Biochemist: An arginine on a helix sits amid acidic and hydrophobic side chains at this site on NPY3, a phototropic-responsive NPH3 family protein from Arabidopsis thaliana. Our binder is a nanobody, with residues numbered sequentially along each chain.

The target is: DWWVEDLAELSIDLFKRVVSTIRRKGGVLPEVIGEALEVYAAKRIPGFMIQNDDNDDEEDVMEQRSLLETLVSMLPSEKQSVSCGFLIKLLKSSVSFECGEEERKELSRRIGEKLEEANVGDLLIRAPEGGETVYDIDIVETLIDEFVTQTEKRDELDCSDDINDSSKANVAKLIDGYLAEISRIETNLSTTKFITIAEKVSTFPRQSHDGVYRAIDMFLKQHPGITKSEKKSSSKLMDCRKLSPEACAHAVQNERLPLRVVVQILFFEQVR

The starting nanobody is: AVQLQASGGGFVQPGGSLRLSCAASGFEFDNYDMNWFRQAPGKEREFVSSISSSGYSTYYADSVKGRFTISRDNSKNTVYLQMNSLRAEDTATYYCAAQWGFEPSEYQYWGQGTQVTVSS

Predicted structure:
Amino acid sequence: DWWVEDLAELSIDLFKRVVSTIRRKGGVLPEVIGEALEVYAAKRIPGFMIQNDDNDDEEDVMEQRSLLETLVSMLPSEKQSVSCGFLIKLLKSSVSFECGEEERKELSRRIGEKLEEANVGDLLIRAPEGGETVYDIDIVETLIDEFVTQTEKRDELDCSDDINDSSKANVAKLIDGYLAEISRIETNLSTTKFITIAEKVSTFPRQSHDGVYRAIDMFLKQHPGITKSEKKSSSKLMDCRKLSPEACAHAVQNERLPLRVVVQILFFEQVR
Amino acid sequence: AVQLQASGGGFVQPGGSLRLSCAASGFEFDNYDMNWFRQAPGKEREFVSSISSSGYSTYYADSVKGRFTISRDNSKNTVYLQMNSLRAEDTATYYCAAQWGFEPSEYQYWGQGTQVTVSS
Repeated sequence: DWWVEDLAELSIDLFKRVVSTIRRKGGVLPEVIGEALEVYAAKRIPGFMIQNDDNDDEEDVMEQRSLLETLVSMLPSEKQSVSCGFLIKLLKSSVSFECGEEERKELSRRIGEKLEEANVGDLLIRAPEGGETVYDIDIVETLIDEFVTQTEKRDELDCSDDINDSSKANVAKLIDGYLAEISRIETNLSTTKFITIAEKVSTFPRQSHDGVYRAIDMFLKQHPGITKSEKKSSSKLMDCRKLSPEACAHAVQNERLPLRVVVQILFFEQVR
Repeated sequence: AVQLQASGGGFVQPGGSLRLSCAASGFEFDNYDMNWFRQAPGKEREFVSSISSSGYSTYYADSVKGRFTISRDNSKNTVYLQMNSLRAEDTATYYCAAQWGFEPSEYQYWGQGTQVTVSS
């Protein structure tokens, strides 16, 4: 670990040469290479470890872009070599410093492989200036799509179904929480976008649909101007039979829900 | 059974620090916003701080802004309140509460409280 901190003092060109030499010789685990990259990034990229403010240092953008693209090119291919959190910080920086599309796509692919390790806060990535929303929702859609694509490939290859189900359950919980949080924040979030994201994980296993219900409720509360048709479409995202007794008790008194949904909940509570 | 077990209170001198913890069980902690309230003798219970279910959004009463920090660890089903620069008026029993939404009137579960006493 001490030599990892010493390497962070090097120029990017020297750092790349030294790390490349270490990798060619072997005997150093990919995880150690990943650590070296993370320490280097933390020291050399302004604000990397702490959420950036909205104003980047303008004169450094091209230098930081080049440095960041070099670090992305050096990432070991081994899945466990780098954390999801580190990859997301690289993605956030790549948006800020306007890195090329190829680097962003590779980061998105890598994050998709490990999406179940992310937290809701990790997915709150500032949108480009001039956008309709504070946070970039399209980039999150891309990350979910990468996860779905990769899990579908693993299912075709008869990989361990237990591992895939656990990952899907974790991602469902993550996305339910993300939707609840983004609904609270974004007054301009469209019903179409909310439903599109929710539907990507709608078939994933969940212990209950309480999280989905809560996301829907947050959305309805913050978007009181949506139509009856939109309320109906949003409410279809949850399976009322999978609500806990506590969520059912809350939902039956919830004036934001369509009456038909409340009646369905009351009916299913009687049959239980 | 639902339990919210608050701890970490005690006796501290003005300017000192304490960290409160509230361990939750019996419900899906990740689906609830968590809150701290306090009640001094002879006074009504007052809001102190709130943190969203994901941990991303935090809110503070004006009287504690800059001095108190709320946090949560969903893997441990625990919410925390770091209290710095404590003053005599912070003396109270501190309660944690679980809340479904972010409206003040929707508190579902309450803890027993932990006593904080700030005195020279």

How do they meet?

Structural biologist: Every structure and binding outcome here is a computed prediction, with nothing measured. That arginine is target R214, which forms a salt bridge with binder D33 and hydrogen bonds with S53 and the backbones of N31 and W100. Binder S52, S54 and S57 hydrogen bond to target E181.

Biochemist: What do E28Q and F102Y do in the first trial?

Structural biologist: Together they are predicted to boost binding, and this becomes the current lead. In CDR1, Q28 gives up a hydrogen bond to target S208 but removes a negative charge near D210. In CDR3, Y102 still rests against target M218 and K221, trades packing on R184 and Q222 for R214, and adds hydrogen bonds to R214 and K221. Either mutation could be responsible.

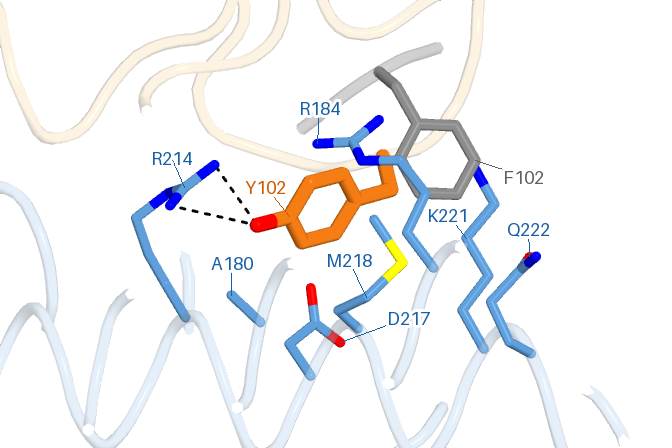
F102Y near target R214, M218 and K221, with the old side chain gray, the new one orange and target residues blue. Dashes in these pictures mark polar contacts in a single prediction; the text goes by what most predictions agree on, which may be fewer bonds.

Biochemist: And Q28S with W100N?

Structural biologist: Predicted binding is far weaker, so both are dropped. W100 in CDR3 lies against target Y213, R214, A247 and H250, whereas Q28 hardly reaches the target. The mutant cannot be placed reliably, but a small polar asparagine probably fails to cover that surface.

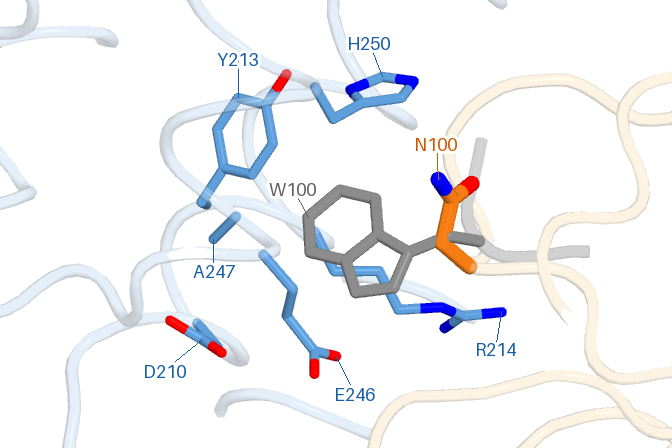
W100N with target Y213, R214, A247 and H250.

Biochemist: What about Q28E with W100F?

Structural biologist: This pair is predicted to boost binding greatly, and both carry forward. F100 keeps the tryptophan's packing partners, adds target D210 and makes a backbone hydrogen bond to R214. The restored E28 hydrogen bonds to target Q207 and S208, despite the nearby D210. The smaller ring may fit better, though its effect isn't isolated.

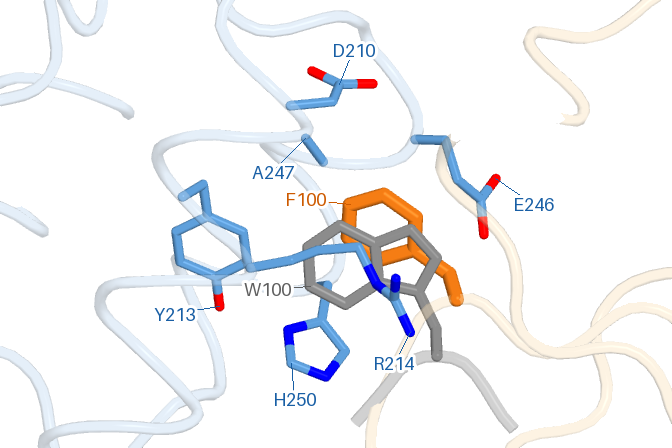
W100F with target D210, Y213, R214, A247 and H250.

Biochemist: How do N35G and S53H fare?

Structural biologist: Predicted binding is about the same, and the current lead stays. In CDR2, H53 exchanges serine's hydrogen bond to target R214 for one to the G177 backbone, and settles against A180 and E181, perhaps an even trade. Binder position 35 has no lasting contact either way.

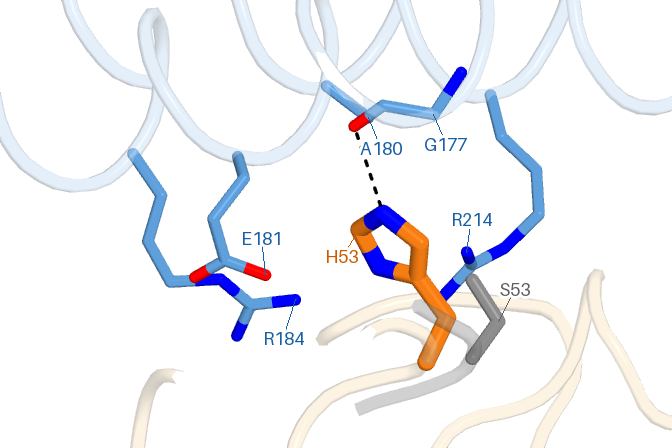
S53H with target G177, A180, E181 and R214.

Biochemist: What happens with E28R, D33Q, S52N and Q108Y?

Structural biologist: They are predicted to diminish binding sharply, and none is kept. In the current lead, D33 pairs with target R214, S52 hydrogen bonds to E181, E28 bonds to Q207 and S208, and Q108 grazes E246. The mutant's placement is too uncertain to read contacts from. Losing the charge opposite R214 is a plausible cause, but four mutations share the blame.

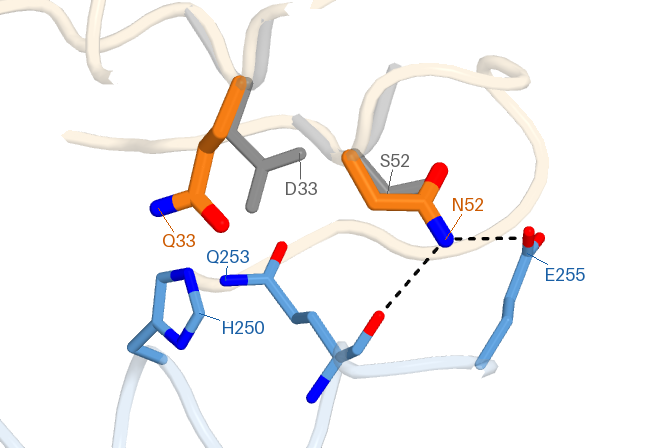
S52N and D33Q, with the old binder laid onto the new pose, and target H250, Q253 and E255.

Biochemist: And E28D, N35G and S53T?

Structural biologist: They leave predicted binding essentially unchanged and aren't adopted. The shorter D28 loses target Q207 and S208, T53 only brushes R214, and G35 makes no steady contact. The hydrogen bonds from binder positions 28 and 53 therefore seem dispensable.

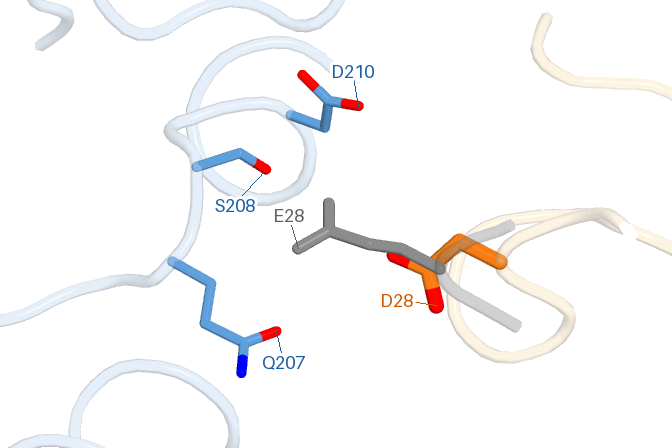
E28D with target Q207, S208 and D210.

Biochemist: What if E28D comes with S53G?

Structural biologist: Predicted binding again holds level, so the current lead stands. D28 gives up the same partners and just reaches target K173, while G53 has no hydroxyl to offer R214. That supports the same inference.

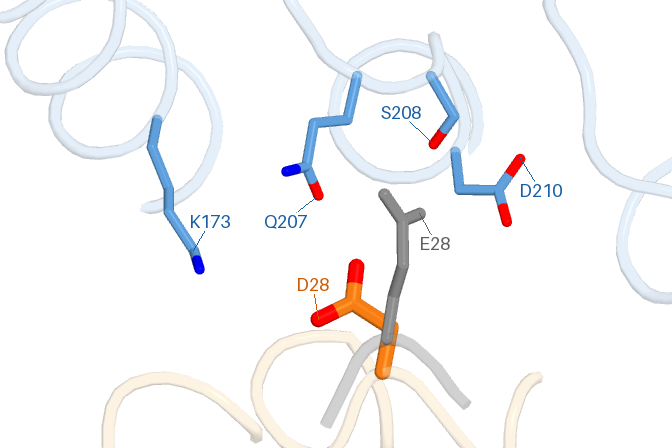
E28D with target K173, Q207, S208 and D210.

Biochemist: And E28D with N35A?

Structural biologist: Predicted binding is weaker, and the pair is discarded. D28 again only skims target K173, and A35, like the asparagine, has no steady contact. Elsewhere, binder F100 and Y102 each lose a hydrogen bond to target R214. Since E28D is tolerated in other combinations, alanine may shift the loops indirectly, but its own contacts don't explain the result.

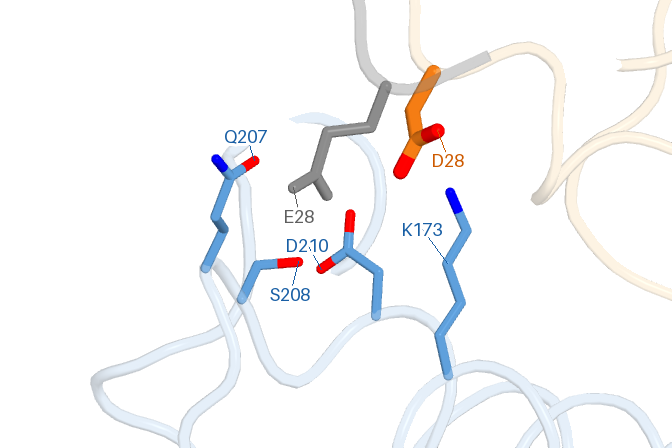
E28D shown alongside target K173, Q207, S208 and D210.

Biochemist: What comes of E28D, N35G, Y56W and Q108H?

Structural biologist: The set is predicted to boost binding slightly, and all four enter the current lead. In CDR2, W56 keeps tyrosine's contacts with target G121, L124 and E181, and lies against Y135 instead of hydrogen bonding to it. D28, G35 and H108 make no steady contacts, while binder Y32 and Y109 gain contacts with target E246. The broader ring may suit this partly hydrophobic patch, but it can't be credited alone.

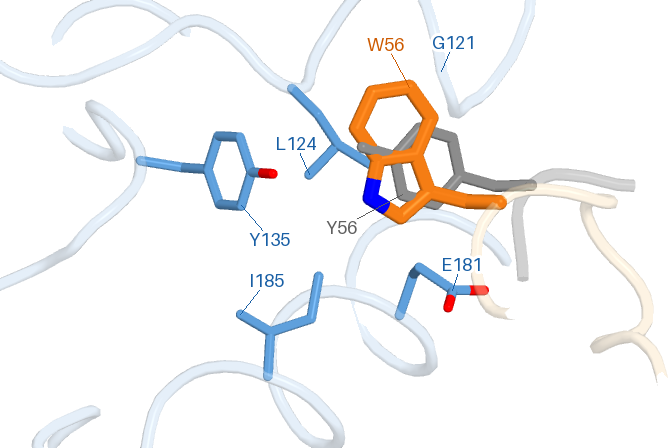
Y56W with target G121, L124, Y135 and E181.

Biochemist: How about D30E and H108Q?

Structural biologist: There is little change in predicted binding, and neither is retained. E30 in CDR1 preserves the salt bridge to target K173 but loses the packing, suggesting either acid can serve. Binder position 108 stays out of steady contact.

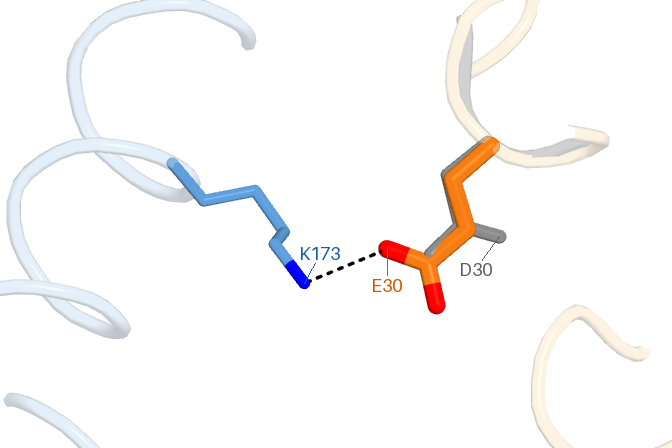
D30E with target K173.

Biochemist: And H108R by itself?

Structural biologist: Predicted binding barely moves, so histidine stays. The arginine in CDR3 only grazes target E246 and forms no salt bridge, despite their opposite charges.

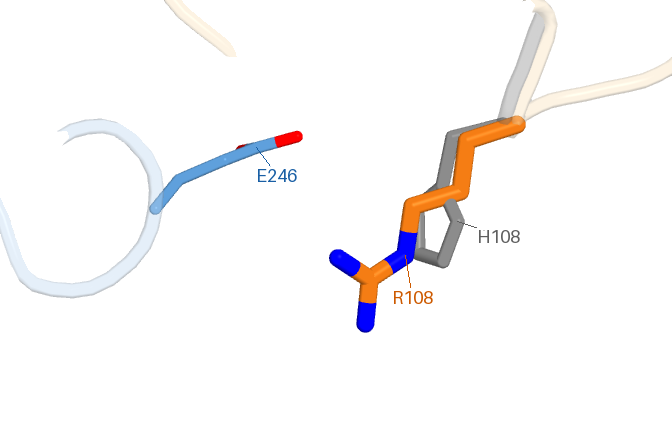
H108R with target E246.

Biochemist: What do N31L and G101N do?

Structural biologist: They are predicted to diminish binding and are left behind. L31 keeps its backbone hydrogen bond to target R214 but shifts its packing to D210. Where glycine hardly touches the target, N101 presses on R214 and hydrogen bonds to D217. However, binder F100 and Y102 each lose a contact with R214, and binder E103 approaches the like-charged D217. The added bulk may disturb how CDR3 sits.

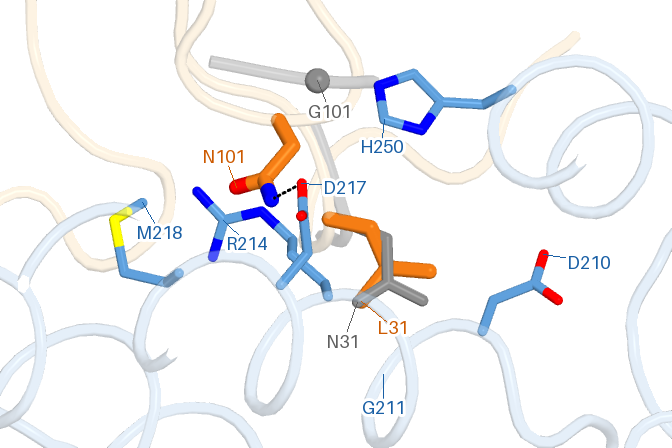
N31L and G101N with target D210, R214 and D217.

Biochemist: What about Y107F with H108N?

Structural biologist: Predicted binding is much the same, leaving the current lead in place. Neither CDR3 position contacts the target steadily before or after, which probably explains the tolerance.

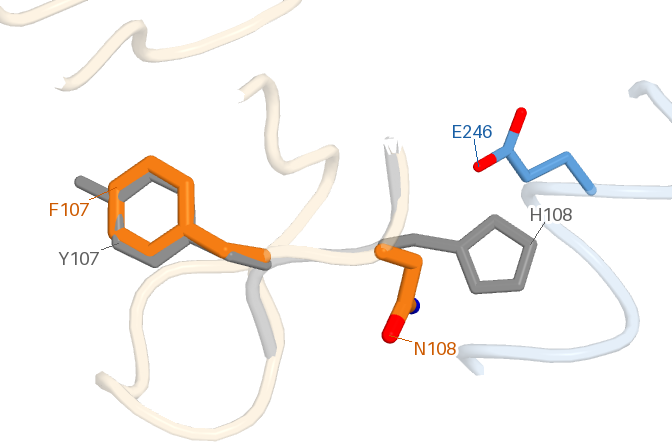
H108N and Y107F with target E246.

Biochemist: And Y32E with Y102V?

Structural biologist: Predicted binding is weaker, so neither carries forward. Y32 hydrogen bonds to and rests against target E246, whereas E32 puts a negative charge beside it. V102 still touches target D217, M218 and K221 but loses tyrosine's packing and hydrogen bond with R214. Both repulsion and shorter reach could contribute.

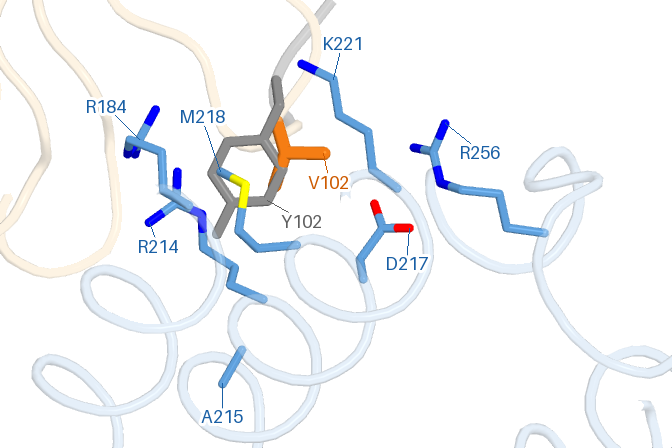
Y102V with target R214, D217, M218 and K221.

Biochemist: Which design is best overall?

Structural biologist: The one from the ninth trial, whose predicted binding is far stronger than the starting nanobody's, with a confidently modelled interface. It carries E28D, N35G, Y56W, W100F, F102Y and Q108H.

Its sequence is: AVQLQASGGGFVQPGGSLRLSCAASGFDFDNYDMGWFRQAPGKEREFVSSISSSGWSTYYADSVKGRFTISRDNSKNTVYLQMNSLRAEDTATYYCAAQFGYEPSEYHYWGQGTQVTVSS

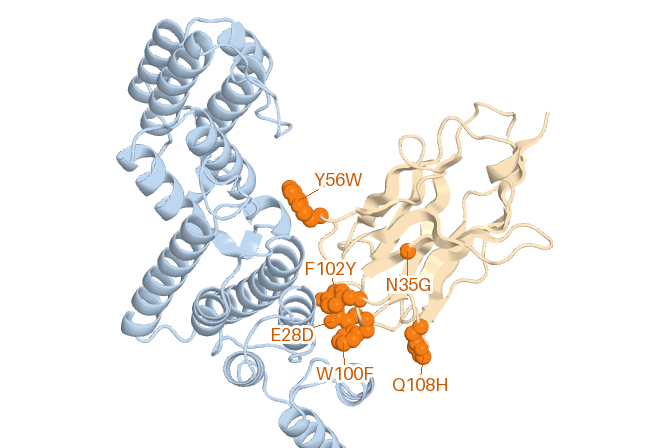
The whole final complex, with the target pale blue, the binder pale orange and side chains that differ from the start as orange spheres.

Biochemist: So what does this target want from a binder?

Structural biologist: The predictions favor surrounding target R214 with an acid at binder position 33 and aromatic rings at 100 and 102. The best combination has phenylalanine at 100, against target Y213, A247 and H250, and tyrosine at 102, along M218 and K221. It also has serines at 52, 54 and 57 for target E181, a large aromatic at 56 for L124 and Y135, an acid at 30 for K173, and tyrosines at 32 and 109 for E246. These preferences are inferred from contacts and grouped mutations.

Binder positions 28, 53, 107 and 108 look more forgiving, and 35 accepts glycine. The predictions disfavor combinations that replace the ring at 100 or 102 with a small side chain, neutralize 33 while altering 52, enlarge 31 and 101, put alanine at 35, or set an acid at 32 against target E246.